Biochemist: One arginine on a strand of the target meets three side chains of the starting nanobody, two acidic and one aromatic. The target is a bacterial Cupin 2 conserved barrel domain-containing protein, with this sequence: MVRRRHWIRLDLVLAASELVQRNEEIIKRMRSDGSSRETLADYGAGGNSHRLRFIRRDRDGVPEIHQDIIDVVFIQSGNGTVHFGGEMIGQSNVPGARINDGAQISITAGDVLHIPARMPHAYLTAGNDHISYVLVRMPAFLSN

The nanobody, numbered sequentially rather than by an antibody scheme, starts as: EVQLVESGGGLVQAGGSLRLSCVASGITIANDYMAWYRQPPGNERDWVATIKGDNTDYADSVKGRFTVSRDNAKNTLYLQMNSLEPEDTATYYCWDEFETIWGQGTLVTVSS

Structural biologist: That is target Arg51, which forms salt bridges with binder Asp32 and Glu99 and lies against binder Phe98. All structures and outcomes here are computed predictions, untested by experiment.

Biochemist: Call the best design so far the incumbent. What does threonine 100 to leucine do in CDR3?

Structural biologist: Predicted affinity is higher, and this mutant becomes the incumbent. Threonine touches target His66, while leucine also reaches Glu64 and Arg137 and keeps the backbone hydrogen bond to Asn93. The longer nonpolar side chain probably covers this surface better.

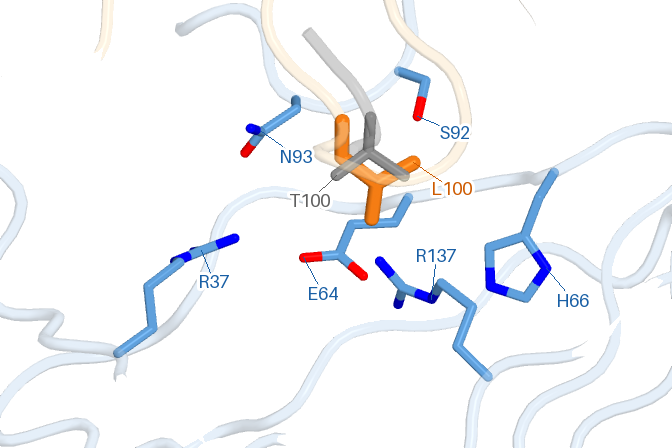
Threonine 100 to leucine near Glu64, His66 and Arg137, with the old side chain gray, the new one orange and target residues blue. These views use one predicted model apiece and draw its polar contacts as dashes; some don't hold up in repeat predictions, and the text doesn't count them.

Biochemist: What about aspartate 32 to tyrosine in CDR1, with asparagine 55 to aspartate in CDR2?

Structural biologist: The pair is predicted to destabilize the complex. Asp32 pairs with target Arg51, whereas Asn55 has no steady partner. Losing that salt bridge may matter, but the mutant cannot be placed reliably, and neither mutation is isolated.

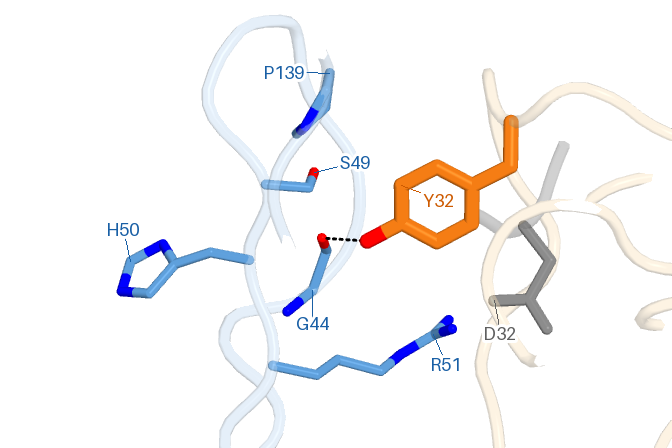
Aspartate 32 to tyrosine, with target Ser49, His50 and Arg51.

Biochemist: And asparagine 31 to aspartate, in CDR1?

Structural biologist: Predicted affinity is lower, so asparagine stays. It rests on target Gly44 and Ala45 and hydrogen-bonds to the Gly44 backbone. Aspartate lacks the amide's hydrogen bond donor, a possible cause, though no dependable pose emerges.

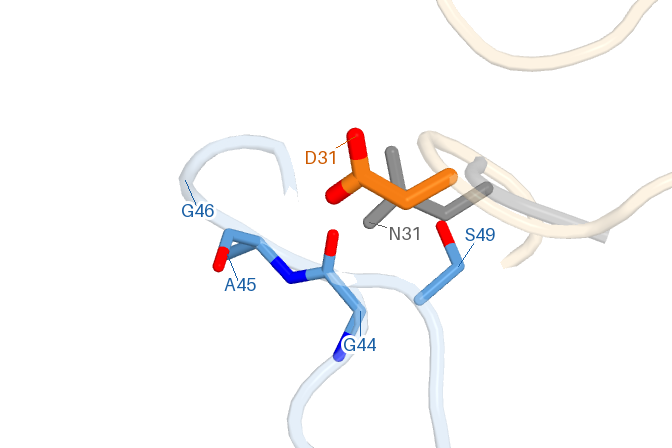
Asparagine 31 to aspartate beside target Gly44 and Ala45.

Biochemist: How does glutamate 97 to aspartate fare in CDR3?

Structural biologist: The modelled interface deteriorates. Glu97 lies along target His66, Gln67 and Ile69, bonding to the backbone of Gln67 and Asp68. In this arrangement a shorter acid may not reach, but the mutant's placement is uncertain.

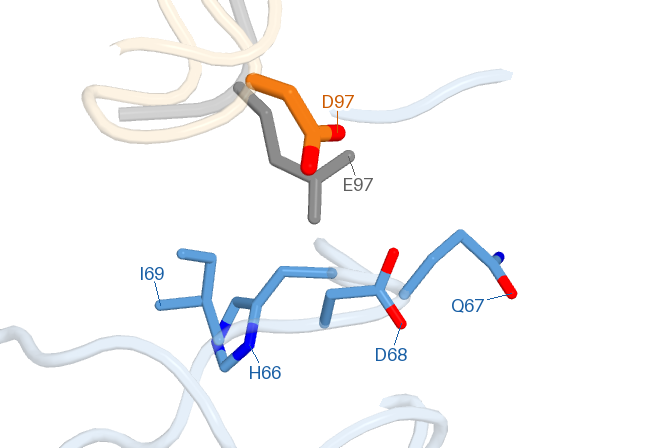
Glutamate 97 to aspartate, with target His66, Gln67, Asp68 and Ile69.

Biochemist: What comes of lysine 52 to phenylalanine in CDR2, plus phenylalanine 98 to aspartate in CDR3?

Structural biologist: Predicted affinity is much higher, and both are carried forward in a shifted pose. Position 52 trades a salt bridge with target Asp68 for packing on Ser49, Pro139 and Phe141. Where Phe98 lies against target Arg51, Ile69, Arg137 and Pro139, Asp98 forms salt bridges with both arginines. Binder Tyr33 also gains contact with them. A ring on a largely nonpolar patch and an acid among positive charges both seem suitable, but their contributions cannot be separated.

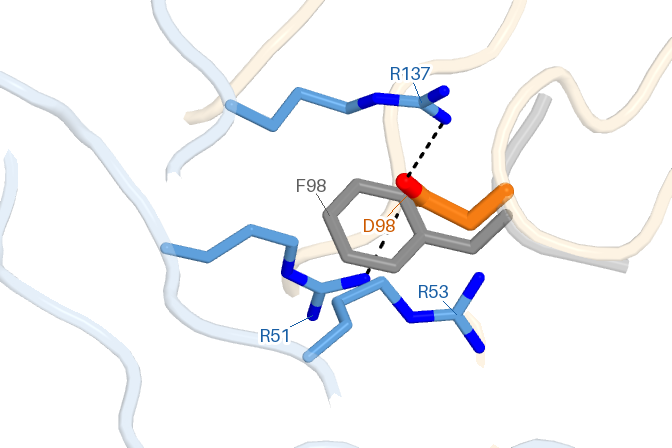
Phenylalanine 98 to aspartate among target Arg51, Arg53 and Arg137, with the old binder laid onto the new pose.

Biochemist: What does leucine 100 to phenylalanine do?

Structural biologist: It is predicted to destabilize the complex, so leucine remains. The ring keeps leucine's contact with target Glu64 and adds packing on Val62, Ser92 and Asn93, while binder Asn55 loses its bond to target Gly46. The local contacts don't explain the decline.

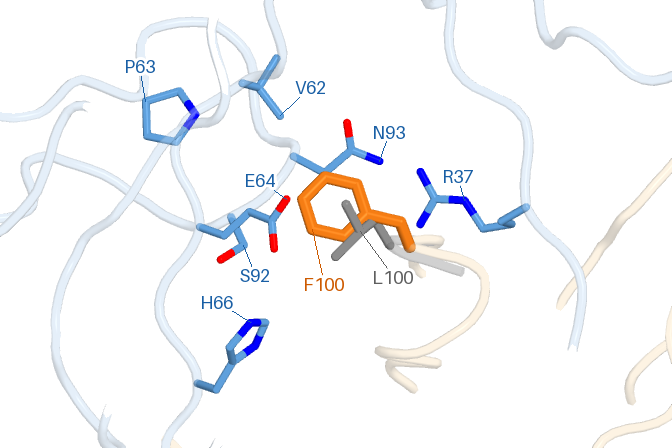
Leucine 100 to phenylalanine near target Val62, Glu64, Ser92 and Asn93.

Biochemist: And next door, glutamate 99 to serine?

Structural biologist: Predicted affinity is far lower. Serine keeps the backbone bond to target Arg31 but loses the salt bridges to Arg31 and Arg53. Binder Tyr33, Asn55 and Trp95 lose contacts too, so the cause need not be charge.

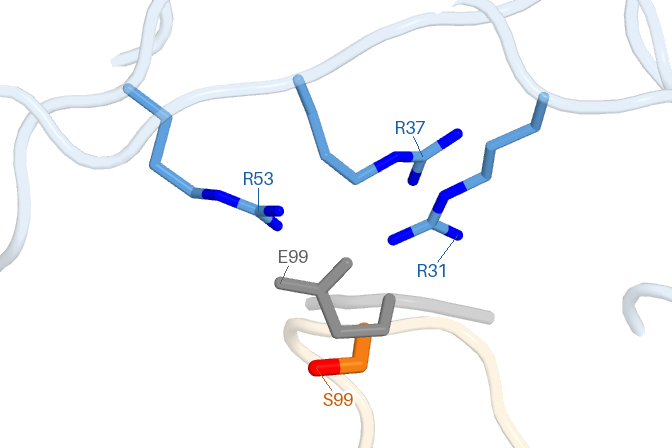
Glutamate 99 to serine, with target Arg31, Arg37 and Arg53.

Biochemist: Suppose alanine 30 to serine, tyrosine 33 to leucine, aspartate 54 to serine and aspartate 98 to phenylalanine come together, across the CDRs?

Structural biologist: The modelled interface deteriorates sharply, and the pose moves. Phe98 packs against target Arg51 and Arg137 without aspartate's salt bridges. Leu33 touches target Asp68 and Ile69 but lacks tyrosine's contacts with Arg51, Arg137 and Met138. Position 54 leaves target Ala45, and position 30 has no steady partner either way. The lost charge pairing is a plausible cause, though not an isolated one.

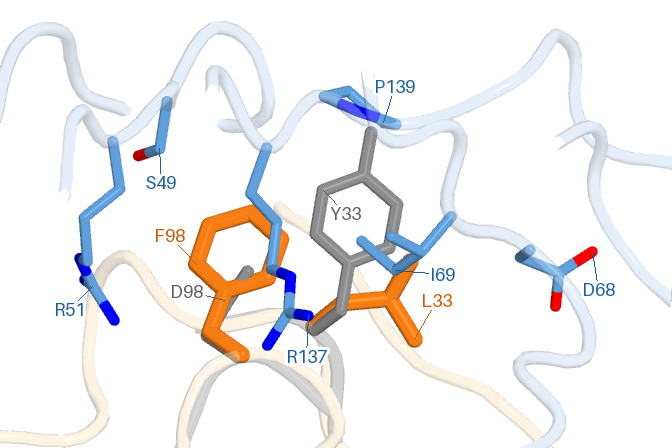
Aspartate 98 to phenylalanine and tyrosine 33 to leucine near target Arg51, Ile69 and Arg137, with the old binder laid onto the new pose.

Biochemist: How about tyrosine 33 to arginine alone, in CDR1?

Structural biologist: Predicted affinity is lower. Arginine gains a salt bridge to target Asp68 and keeps Ile69, but gives up Arg51, Arg137 and Met138. Binder Thr50 loses its hold on that same aspartate, so the new pairing may come at the expense of existing ones.

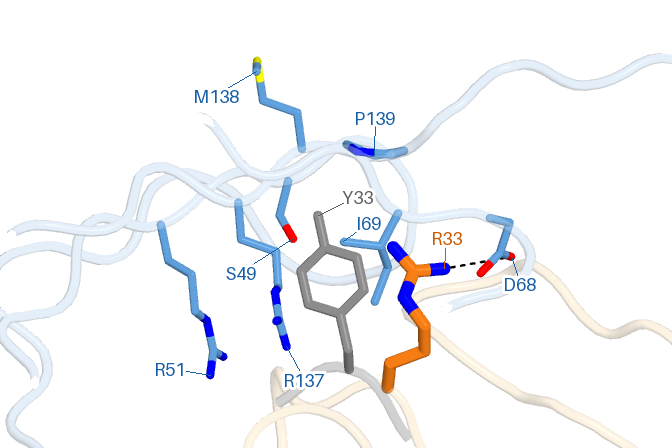
Tyrosine 33 to arginine, with target Arg51, Asp68, Ile69 and Arg137.

Biochemist: What about asparagine 55 to glutamine with glutamate 97 to aspartate?

Structural biologist: Predicted affinity is about the same, and the incumbent stands. Position 55 moves its bonding along the target backbone from Gly46 to Gly47 and Ser49, still touching Phe141. Asp97 preserves glutamate's bonds to target His66 and Arg137. It looks like an even exchange.

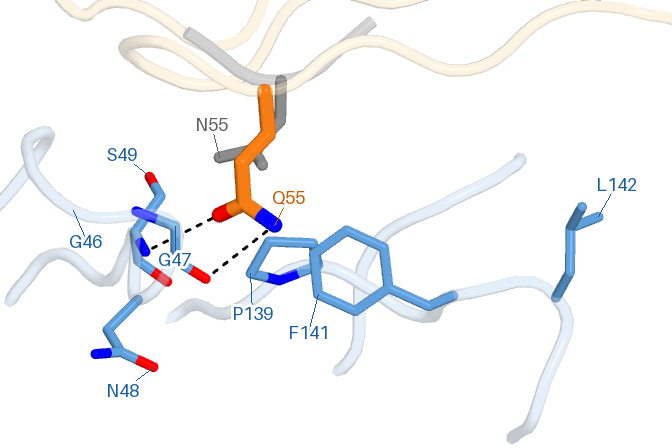
Asparagine 55 to glutamine beside target Gly46, Gly47, Ser49 and Phe141.

Biochemist: And glutamate 97 to aspartate by itself, on this incumbent?

Structural biologist: The modelled interface holds level, so the mutation is not kept. Either acid bonds to target His66, touches Ile69 and uses its backbone to bond to Arg137. The earlier penalty is gone, perhaps because glutamate no longer reaches for the target Gln67 backbone in the shifted pose.

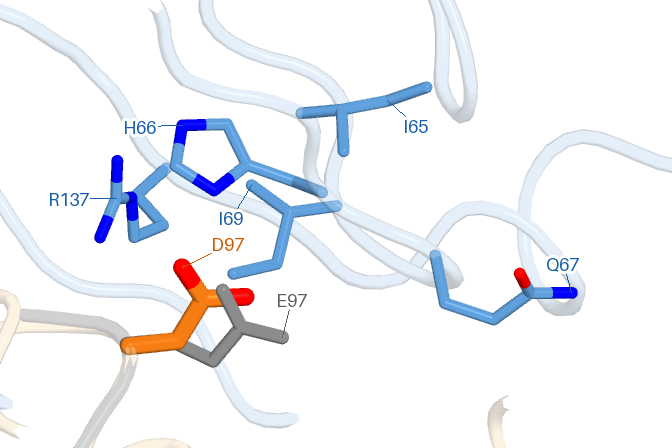
Glutamate 97 to aspartate near target His66, Ile69 and Arg137.

Biochemist: What of glutamate 97 to asparagine?

Structural biologist: Predicted affinity again hardly moves, leaving the incumbent in place. The neutral amide still bonds to target His66, although the Ile69 and Arg137 contacts go. A negative charge seems dispensable here.

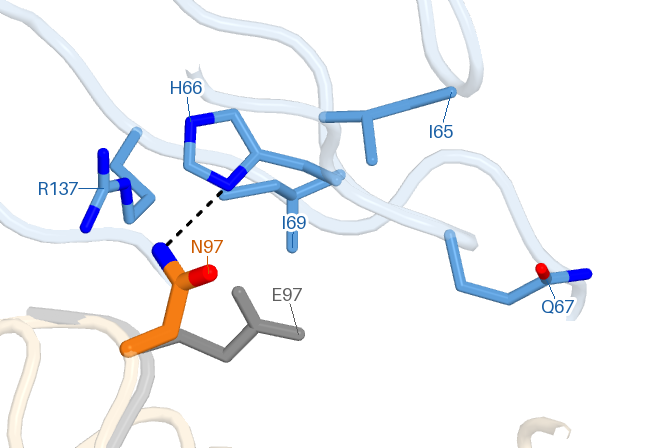
Glutamate 97 to asparagine, with target His66, Ile69 and Arg137.

Biochemist: And glutamate 97 to tryptophan?

Structural biologist: That is predicted to destabilize the complex. The ring spreads over target Ile65, His66, Gln67 and Ile69 but makes no hydrogen bond to His66. Every tolerated residue here makes that bond in this pose, which suggests extra packing cannot replace it.

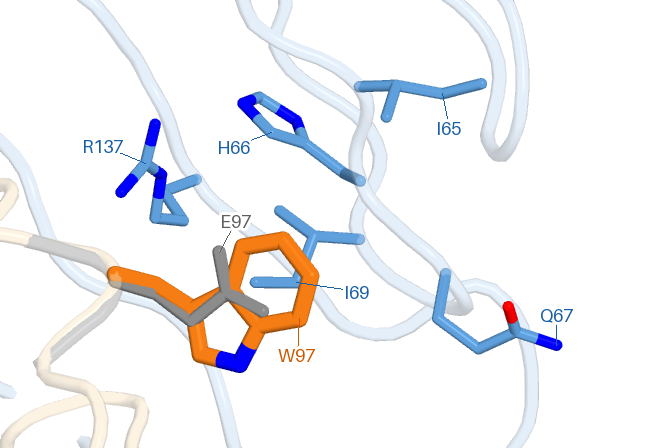
Glutamate 97 to tryptophan beside target Ile65, His66, Gln67 and Ile69.

Biochemist: What happens with asparagine 55 to glutamine, threonine 56 to lysine and aspartate 57 to asparagine in CDR2, plus glutamate 97 to aspartate?

Structural biologist: The modelled interface improves, and all four enter the incumbent. Asp57 sits near the like charge of target Asp68, whereas Asn57 hydrogen-bonds to it. Thr56 only grazes target Phe141, while Lys56 bonds through its backbone to target Ser143. Gln55 packs more widely, on target Gly47, Ser49, Phe141 and Ser143, and Asp97 retains target His66. Since the mutations at 55 and 97 are neutral as a pair, those at 56 and 57 probably make the difference, perhaps by relieving repulsion.

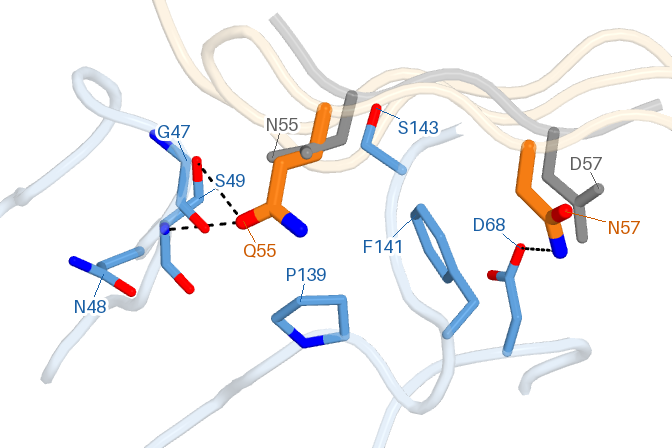
Asparagine 55 to glutamine and aspartate 57 to asparagine, with target Ser49, Asp68, Phe141 and Ser143.

Biochemist: How does phenylalanine 52 to glutamate fare?

Structural biologist: Predicted affinity is much lower. Phe52 lies against target Ser49, His50, Arg51 and Pro139, and the mutant has no trustworthy pose. Glutamate presumably sacrifices that packing and puts a charge where water has limited access.

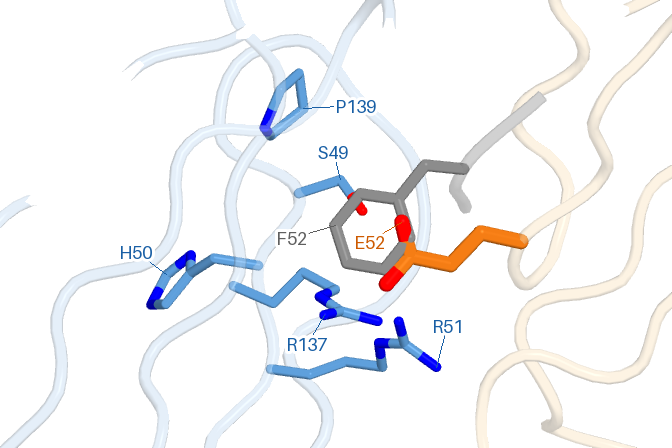
Phenylalanine 52 to glutamate near target Ser49, His50, Arg51 and Pro139.

Biochemist: What about tyrosine 33 to valine?

Structural biologist: It is predicted to stabilize the complex and is carried forward. In this incumbent, tyrosine packs only on target Ile69, and valine does the same. Elsewhere, binder Phe52 gains target Phe141, and binder Lys56 gains a backbone bond to target Asn144. The smaller residue may let CDR2 settle against the target.

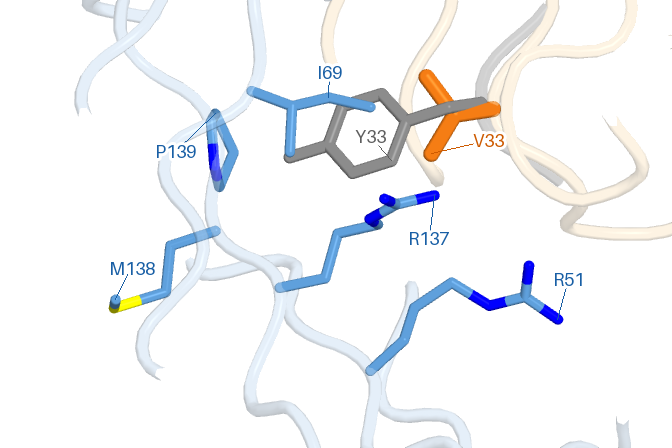
Tyrosine 33 to valine, with target Arg51, Ile69 and Pro139.

Biochemist: And asparagine 31 to valine, phenylalanine 52 to tyrosine, glycine 53 to tyrosine and asparagine 57 to phenylalanine together?

Structural biologist: The modelled interface deteriorates. Val31 loses the hydrogen bond to target Asp42, and Phe57 the one to target Asp68. Tyr52 bonds to the target Arg137 backbone but leaves Ser49, His50, Arg51 and Phe141. Tyr53 bonds to target Asp42 and His50, where glycine scarcely meets the surface. The added bulk may disturb CDR2's fit, but no single mutation can be blamed.

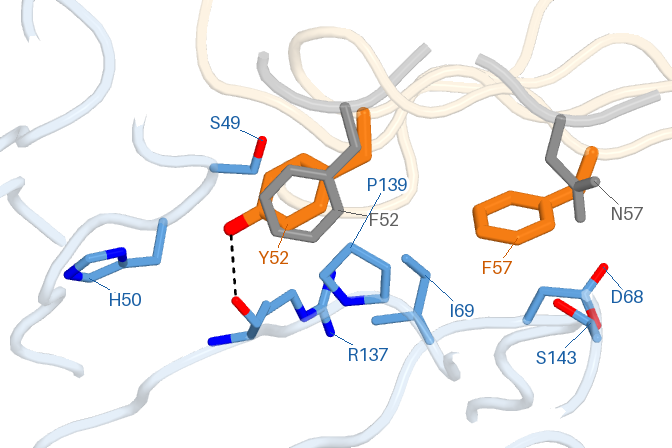
Phenylalanine 52 to tyrosine and asparagine 57 to phenylalanine near target Asp68, Ile69, Arg137 and Pro139.

Biochemist: What does glutamate 99 to lysine do?

Structural biologist: Predicted affinity is essentially unchanged, and glutamate stays. Like serine, lysine keeps the backbone bond to target Arg31 and loses the salt bridges to Arg31 and Arg53. Those bridges therefore seem inessential. A long side chain may matter more, but the contacts don't settle it.

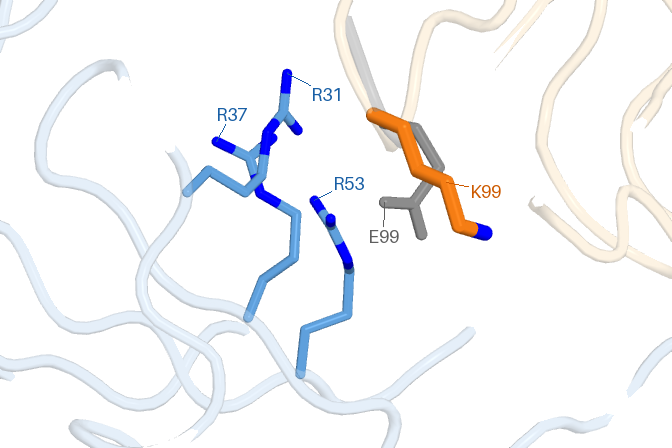
Glutamate 99 to lysine, with target Arg31, Arg37 and Arg53.

Biochemist: Which design is best overall?

Structural biologist: The one carrying Val33, Phe52, Gln55, Lys56, Asn57, Asp97, Asp98 and Leu100. Its interface is confidently modelled, and its predicted affinity is far higher than the starting design's. Its sequence is: EVQLVESGGGLVQAGGSLRLSCVASGITIANDVMAWYRQPPGNERDWVATIFGDQKNYADSVKGRFTVSRDNAKNTLYLQMNSLEPEDTATYYCWDDDELIWGQGTLVTVSS

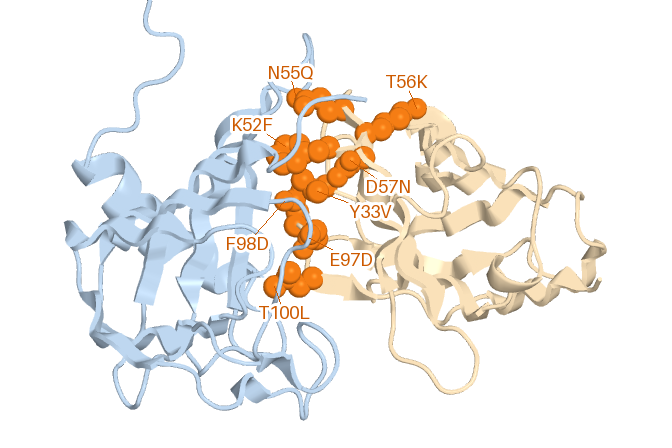
The whole final complex, with the target pale blue, the binder pale orange and side chains that differ from the start as orange spheres.

Biochemist: So what does this target want from a binder?

Structural biologist: The predictions favor an interface carried by CDR2 and CDR3, with phenylalanine at 52 against target Pro139 and Phe141, and aspartate at 98 between target Arg51 and Arg137. Around these, they favor valine at 33 on target Ile69, leucine at 100, and a modest polar side chain at 97 that bonds to target His66. Neutral amides at 31, 55 and 57 suit target Asp42, Ser49 and Asp68, respectively.

They disfavor glutamate at 52, arginine at 33, serine at 99 and large rings at 97 or 100, as well as aspartate at 31 in the earlier pose. On this surface, extra packing or a new salt bridge does not by itself raise predicted affinity, so each gain needs weighing against the contacts it displaces.